# Nanobody design against an AtuA-like ferredoxin-fold protein

The target is an AtuA-like ferredoxin-fold domain-containing protein from Algoriphagus.

Target sequence: MKTKLSKIAHGRAGDKGNTLLLSLIPYDPLNFEKLVNYVTIERVKSHLHHQLKGEIKRFVLPELKAIQFICQDSLGTGVTTSIAMDTHGKSLSYALLEMEIEIN

Starting nanobody, numbered sequentially along the chain: ELQLVESGGGLVQAGGSLTVSCAASGRLSSEYAIGWSRQAPGKERELVAVIISAVVIIYADTVKGRFTISRDNAKNTLYLQMNSLKPEDTAMYYCAAARDDPGALKYWGQGTQVTVSG

Structure prediction before any mutation:
């Protein structure tokens, strides 16, 4: 069964400098391992390839049932303002949550 | 292989303060999530605080505002400053680390005991 990530997980965005911080937390902890197995760096990069330009790191935090992505050099330099970066980060969390996943 | 050694545990009265340290055998680079977990007798181990990729700091709700995690890159050392200690904070405190993908916490120290009386 395919579903949107937004149906089964909460997403957060933040930033620090030119680095985007994306967190993914399942509403139901029983789905955590499925999220870990499905929402890989490769899938995030493919899904957001127009928006994410740099290296993506993923940290799996089982004790918090959370997945933390660190997207390095993903926000523009020069013309990007704090307001623009904040809006861009929020848009990316929404875009991540539009990912279609298969759970059973 | 990253090795982690905790120190600084001890007996402290409730309301007191204590700092525990974790010395790493290698460089604590942005490749790691590194932090502190604790385990009280008969209880499951719980995350206390973690620094992820040098940019994200997460605390358990039970310690927010009382505990501060920090690191000293020159010494390859992680610290946990514990203030306003409560008897419920009594536990073995473990330093732990994970690399990025497929990282789960993989590297563990042997722990340091913190006992809060009163």
């Amino acid at each position: 069964m395919k579903t949107k990530l937004s149906k089964i997980a909460h997403g957060r965005a933040g930033d620090k400098g030119n680095t985007l911080l994306l967190s993914l937390i399942p509403y139901d902890p029983l789905n955590f391992e499925k999220l870990v197995n499905y929402v890989t760096i490769e899938r995030v990069k493919s899904h957001l390839h127009h928006q994410l330009k740099g290296e993506i790191k993923r940290f799996v935090l089982p004790e918090l049932k959370a997945i933390q992505f660190i997207c390095q050099d993903s926000l523009g330099t020069g013309v990007t303002t704090s307001i623009a970066m904040d809006t861009h980060g929020k848009s990316l969390s929404y875009a991540l949550l539009e990912m279609e996943i298969e759970i059973n | 292989e990253l090795q982690l050694v905790e120190s600084g545990g001890g007996l402290v009265q409730a309301g007191g303060s204590l700092t525990v340290s974790c010395a790493a055998s290698g460089r604590l680079s942005s490749e790691y999530a590194i932090g502190w977990s604790r385990q009280a007798p008969g209880k499951e181990r719980e995350l206390v605080a973690v620094i992820i990729s040098a940019v994200v700091i997460i605390y358990a709700d039970t310690v927010k505002g009382r505990f501060t995690i920090s690191r000293d890159n020159a010494k390859n050392t992680l610290y946990l400053q514990m203030n306003s200690l409560k008897p419920e904070d009594t536990a073995m405190y473990y330093c732990a680390a994970a690399r990025d993908d497929p990282g789960a916490l993989k590297y563990w120290g042997q722990g340091t005991q913190v006992t809060v009386s009163g």

All structures and binding outcomes here are computed predictions, and experiments might show something different.

## Across the CDR loops

Round 1. Is binding diminished in the nanobody's Ser53Tyr/Asp100Gln variant?

Result: No, predicted binding is about the same. The starting design has no reliable placement on the target. In the variant, binder Tyr53 (CDR2) and Gln100 (CDR3) both rest against target Lys57 and Phe59, and the tyrosine also meets target Ile70 and hydrogen-bonds to Gln72. These contacts bring no clear advantage, so the start remains the current lead.

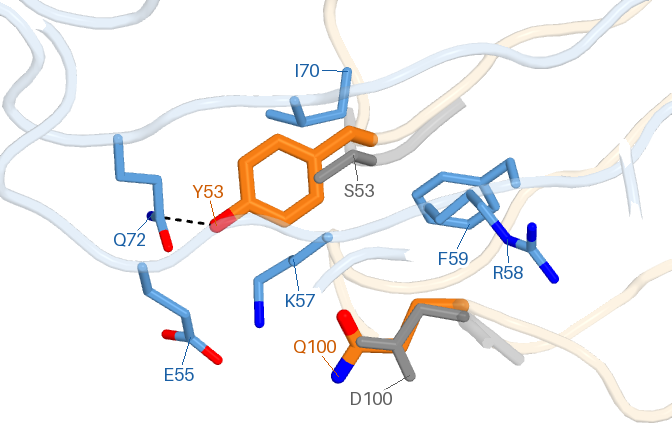
Ser53Tyr/Asp100Gln near target Lys57, Phe59, Ile70 and Gln72, with old side chains gray, new ones orange and target residues blue. The close-ups each come from a single predicted structure, whose polar contacts are dashed; the description keeps to bonds found in a majority of the models.

Round 2. What does Glu31Asp/Pro102Gly do to affinity for the target?

Result: It raises predicted affinity, and this variant becomes the current lead. Binder Asp31 in CDR1 forms a salt bridge with target Lys57. Binder Gly102 makes no consistent contact, though exchanging rigid proline for glycine may let CDR3 settle. Neither replacement can be credited alone.

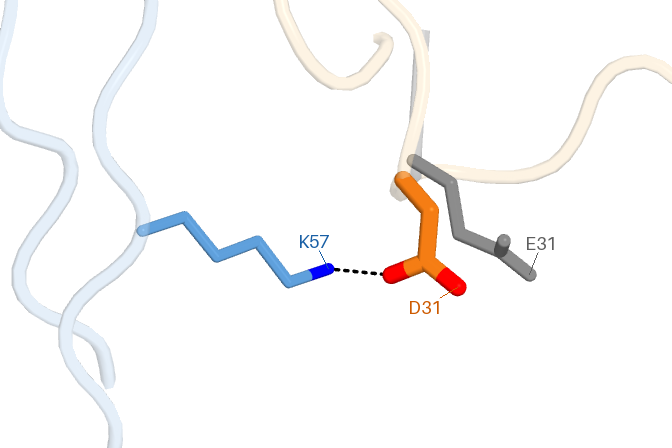
Glu31Asp beside target Lys57.

Round 3. Is Ser30Thr/Gly103Asn better, worse or the same as the current lead?

Result: About the same in predicted binding, so it is set aside. Binder Thr30 keeps a hydroxyl and, like serine, hydrogen-bonds to target Lys57 through backbone and side chain. Binder position 103 merely shifts from grazing target Val60 to grazing Arg58, and binder Val55 picks up target Ile70.

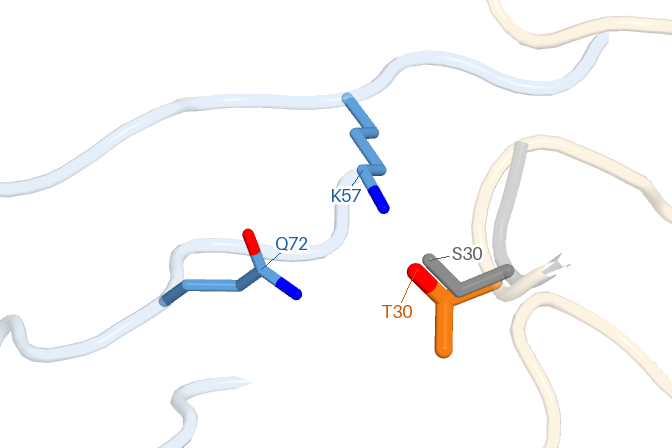
Ser30Thr with target Lys57 and Gln72.

Round 4. Would Arg99Trp outcompete the current lead for the target?

Result: No, it is predicted to lose and is dropped. Binder Arg99 only brushes target Arg58 and Phe59, yet tryptophan leaves the nanobody without a dependable placement. Such faint contacts do not explain the loss; the bulky ring may disturb the shape of CDR3.

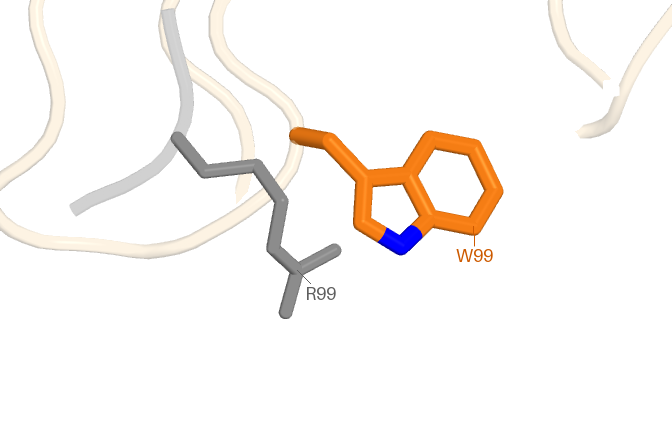
Arg99Trp, with no target residue close enough to be drawn.

Round 5. Where does Asp31Asn stand relative to the current lead?

Result: Level in predicted binding, so the binder keeps Asp31. The salt bridge to target Lys57 becomes a hydrogen bond, and binder Val55 loses target Lys16. A short polar partner for Lys57 seems sufficient, even without a charge.

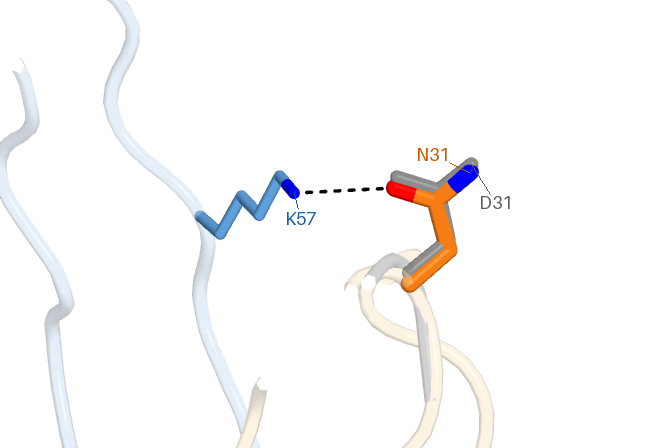
Asp31Asn beside target Lys57.

Round 6. Could Tyr32Phe boost binding?

Result: No, binding is expected to stay level, and binder Tyr32 remains. Either ring only skims target Phe59, which suggests that the hydroxyl adds little.

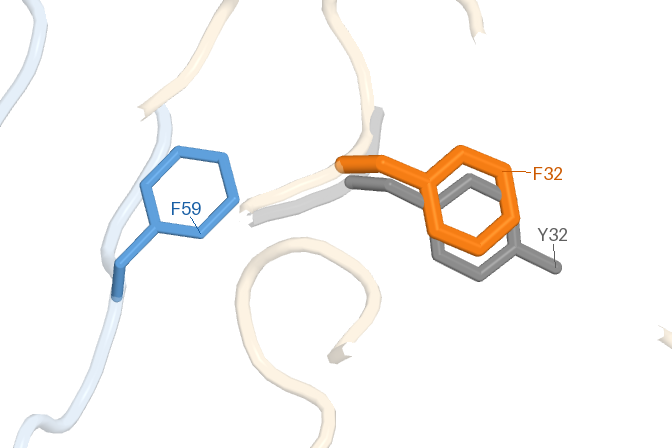
Tyr32Phe near target Phe59.

Round 7. Is binding diminished in the Gly103Ile/Leu105Ile variant?

Result: No, predicted binding holds, and the current lead is unchanged. Binder Gly103 lightly touches target Val60, while binder Leu105 grazes Val60, Pro62 and Glu63. Neither isoleucine finds a lasting contact. Binder Ala104 loses target Pro62, but binder Asp100 escapes the like charge of target Glu55, so these effects may cancel.

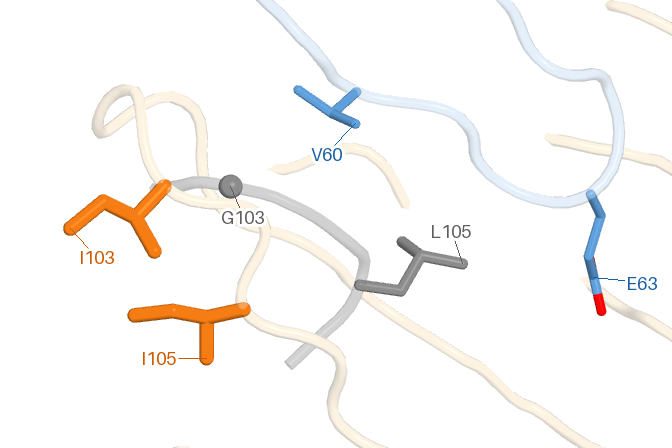
Gly103Ile/Leu105Ile with target Val60 and Glu63.

## Around target Phe59 and Lys57

Round 8. What does Ala33Gly do to affinity?

Result: It lowers predicted affinity and is discarded. The methyl group of binder Ala33 in CDR1 sits against target Phe59, whereas the glycine variant has no convincing bound position. Removing the methyl probably costs a hydrophobic contact and loosens the backbone.

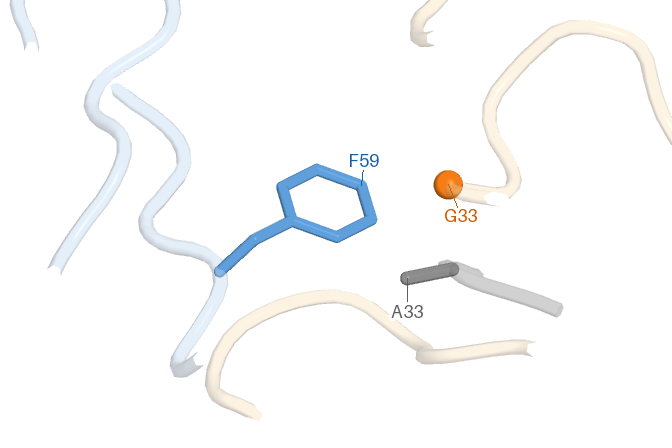
Ala33Gly beside target Phe59.

Round 9. Is Ala33Tyr better, worse or the same as the current lead?

Result: Far worse in predicted binding, so binder Ala33 stays. Its contact with target Phe59 again gives way to an uncertain placement. Taken with round 8, this suggests a snug space that welcomes a methyl group but cannot hold a ring.

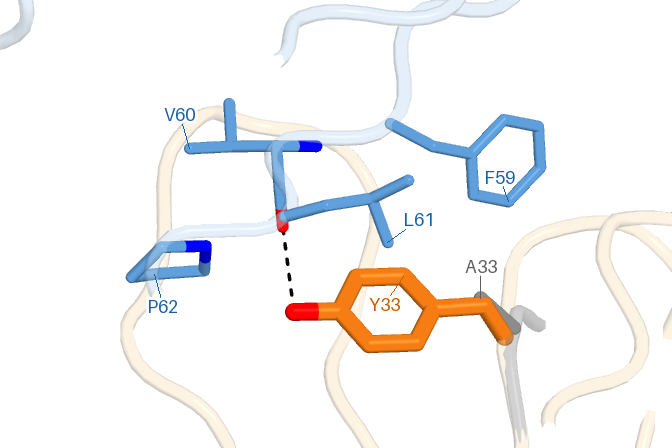
Ala33Tyr with target Phe59, Val60, Leu61 and Pro62.

Round 10. Would Asp31Trp/Tyr32Ser outcompete the current lead?

Result: No, it is expected to lose and is not kept. The current lead has a salt bridge to target Lys57 and a glancing contact with Phe59 here; the variant cannot be placed reliably. Depriving the lysine of its short polar partner is a plausible cause, but losing the ring of binder Tyr32 may also matter.

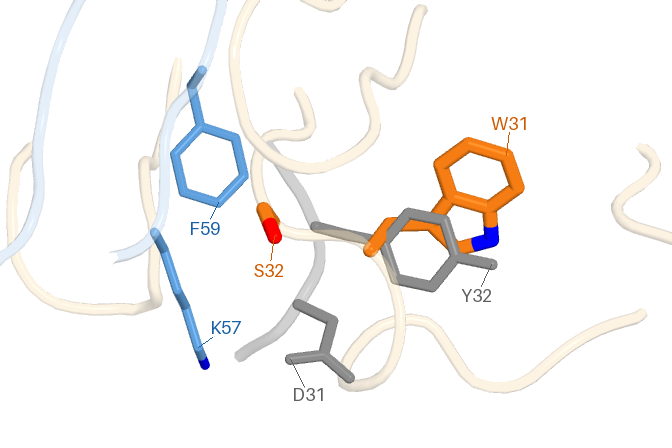
Asp31Trp/Tyr32Ser laid onto the earlier design's pose, with target Lys57 and Phe59.

Round 11. Where does Asp31Tyr/Ser53Tyr stand relative to the current lead?

Result: Far behind in predicted binding, and it is dropped. Binder Asp31 pairs with target Lys57, and binder Ser53 lies against target Phe59 and Ile70. With both tyrosines, no clear binding arrangement emerges. Ser53Tyr is tolerated in round 1, which casts suspicion on Asp31Tyr, but that comparison uses a different, poorly placed design.

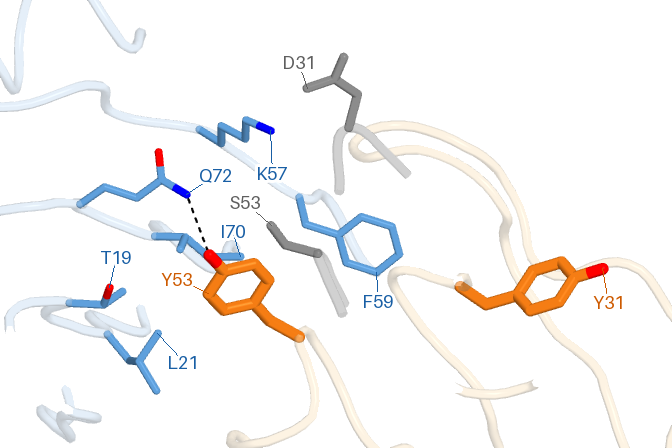
Asp31Tyr/Ser53Tyr with target Lys57, Phe59, Ile70 and Gln72.

## The loops against the target's strands

Round 12. Could Ile52Leu/Gly103Tyr boost binding?

Result: Yes, predicted binding improves, giving a new current lead. Where glycine only grazes target Val60, binder Tyr103 lies against target Glu33, Val36, Val60 and Pro62 and hydrogen-bonds to Glu33. Binder Leu52 keeps isoleucine's contacts with target Phe59, Gln68 and Ile70 but loses Leu61.

Among other shifts, binder Ala104 gains a backbone hydrogen bond with target Val60, and binder Val56 reaches target Ile70. The tyrosine looks the likelier contributor, although this round cannot separate the replacements.

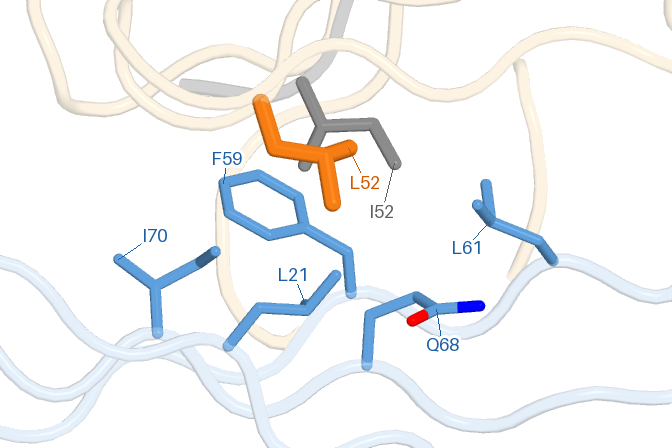
Ile52Leu among target Leu21, Phe59, Leu61, Gln68 and Ile70.

Round 13. Is binding diminished in the Ser53Ala variant?

Result: No, predicted binding is enhanced, and Ala53 joins the current lead. It gives up serine's hydrogen bond to target Gln72, keeps Ile70 and adds Phe59. Binder Leu105 also gains a backbone hydrogen bond to target Glu63. A small nonpolar side chain appears to suit the hydrophobic Phe59 and Ile70 patch better than a hydroxyl does.

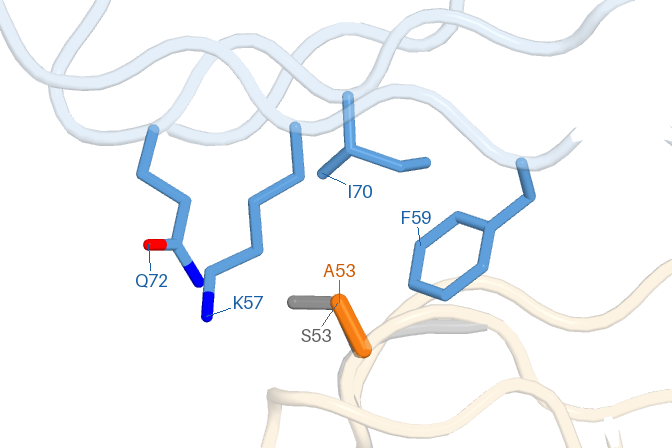
Ser53Ala with target Lys57, Phe59, Ile70 and Gln72.

Round 14. What does Asp100Ala do to affinity?

Result: Nothing meaningful; predicted affinity holds steady, and binder Asp100 stays. Alanine still rests on target Lys57 and Phe59 but lacks aspartate's hydrogen bond to the Arg58 backbone. Binder Asp101 also loses its contact with target Ile41 and its salt bridge to Arg58. The contacts do not explain why these losses cost so little.

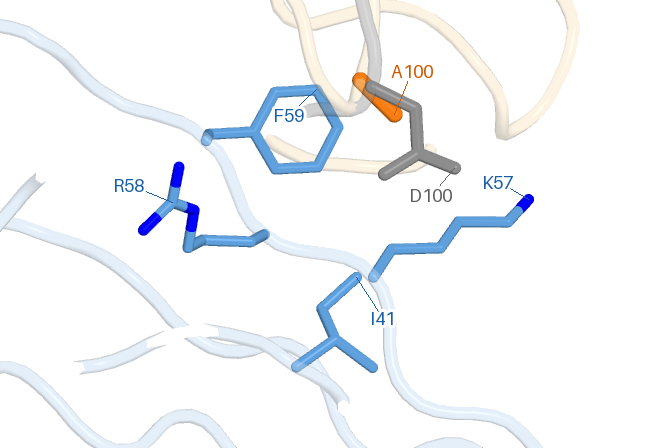
Asp100Ala with target Ile41, Lys57, Arg58 and Phe59.

Round 15. Is Ala33Gly/Gly102Pro better, worse or the same as the current lead?

Result: Far worse in modelled binding, so neither replacement is kept. Binder position 33 retains only a trace of its contact with target Phe59, and position 102 brushes target Arg58 instead of Val60. Binder Tyr103 loses target Glu33, and binder Val55 loses target Lys16. Ala33Gly is unfavorable alone in round 8, and proline may add to the damage by constraining CDR3.

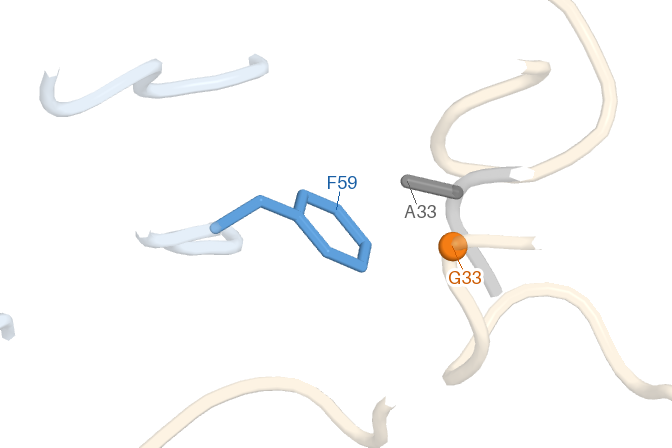
Ala33Gly next to target Phe59.

## CDR3 and the target's helices

Round 16. Would Ala53Trp/Tyr103Arg outcompete the current lead?

Result: No, it is predicted to lose by a wide margin and is discarded. Binder Trp53 spreads beyond target Phe59 and Ile70 to Glu55, Ile56, Lys57 and Gln72. Binder Arg103 forms a salt bridge with target Glu33 and a hydrogen bond to Asn37, but gives up tyrosine's contacts with Phe32, Val60 and Pro62.

Backbone hydrogen bonds from binder Ala104 and Leu105 to target Val60 and Glu63 also vanish. The new contacts apparently cannot make up for unseating this part of CDR3, and either replacement could be responsible.

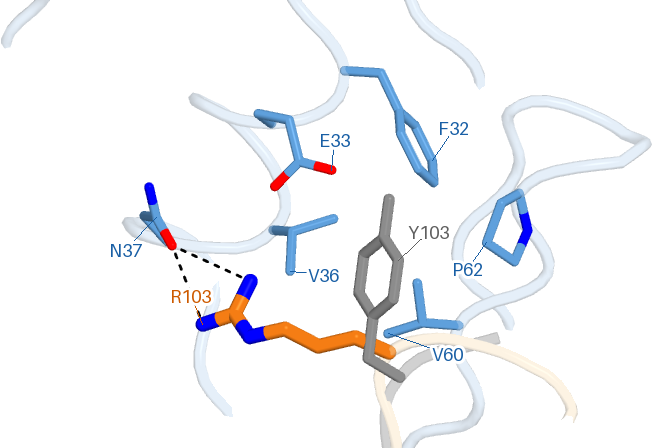
Tyr103Arg with target Phe32, Glu33, Val36, Asn37, Val60 and Pro62.

Round 17. Where does Tyr103Phe stand relative to the current lead?

Result: Behind in predicted binding, so binder Tyr103 stays. Without the hydroxyl, the hydrogen bond to target Glu33 disappears, and the ring's broad contact shrinks to a light touch on Val36 and Val60. Binder Leu105 also loses target Glu63. The hydroxyl probably anchors the ring against this largely hydrophobic surface.

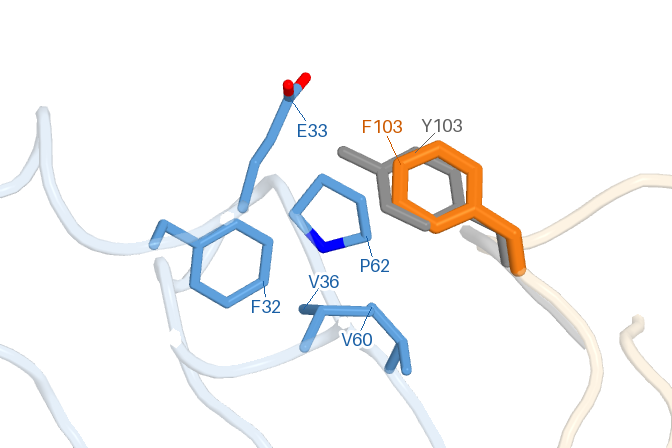
Tyr103Phe with target Phe32, Glu33, Val36, Val60 and Pro62.

Round 18. Could Ala104Trp/Leu105Pro boost binding?

Result: Yes, it is predicted to, and it becomes the current lead. Binder Trp104 keeps the backbone hydrogen bond with target Val60 and leans on Leu61 instead of Pro62. Binder Pro105 still meets target Glu63, but without leucine's backbone hydrogen bond to it or contact with Leu61.

Binder Gly102 gains a backbone bond with target Val60, and framework Ser37 and Leu47 of the binder gain hydrogen bonds to target Glu63, while binder Ala53 loses target Phe59. Together, a broad ring and a rigid proline may seat CDR3 better along the target's strand.

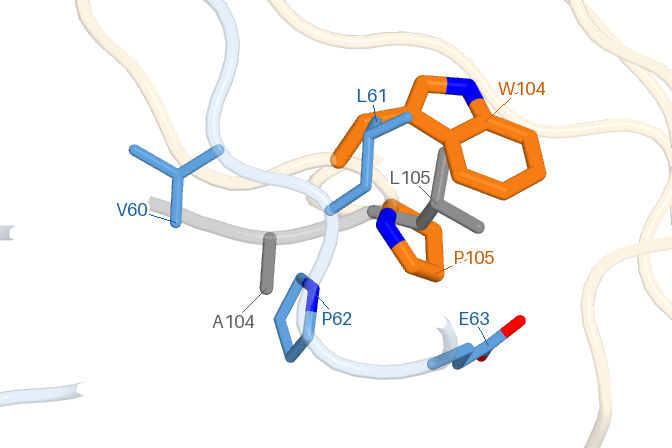
Ala104Trp/Leu105Pro with target Val60, Leu61, Pro62 and Glu63.

## The whole interface

The best design comes from round 18 and is predicted to bind far better than the start. It carries Glu31Asp/Ile52Leu/Ser53Ala/Pro102Gly/Gly103Tyr/Ala104Trp/Leu105Pro.

Final sequence: ELQLVESGGGLVQAGGSLTVSCAASGRLSSDYAIGWSRQAPGKERELVAVILAAVVIIYADTVKGRFTISRDNAKNTLYLQMNSLKPEDTAMYYCAAARDDGYWPKYWGQGTQVTVSG

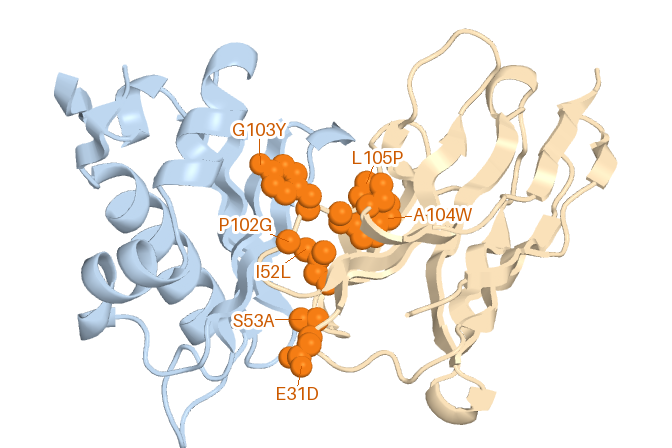
The final complex, with the target pale blue, the binder pale orange and side chains that differ from the start as orange spheres.

The predictions favor a binder whose CDR3 runs along the target's strand, with binder Asp101, Gly102 and Trp104 pairing backbone to backbone with target Arg58 and Val60. Binder position 103 favors tyrosine, whose ring covers target Val36, Val60 and Pro62 while its hydroxyl reaches Glu33. Binder Trp104 and Pro105 are favored as a pair.

Around target Phe59 and Ile70, the predictions favor nonpolar side chains of modest size: alanine at binder positions 33 and 53, alongside Leu52. Target Lys57 is suited by a hydroxyl at binder position 30 and aspartate or asparagine at 31. Binder positions 32 and 100 tolerate phenylalanine and alanine, respectively.

The predictions disfavor glycine or tyrosine at binder position 33, tryptophan at 99 and phenylalanine at 103. On weaker evidence from paired replacements, they also argue against large rings at 31 and 53, proline at 102 and arginine at 103.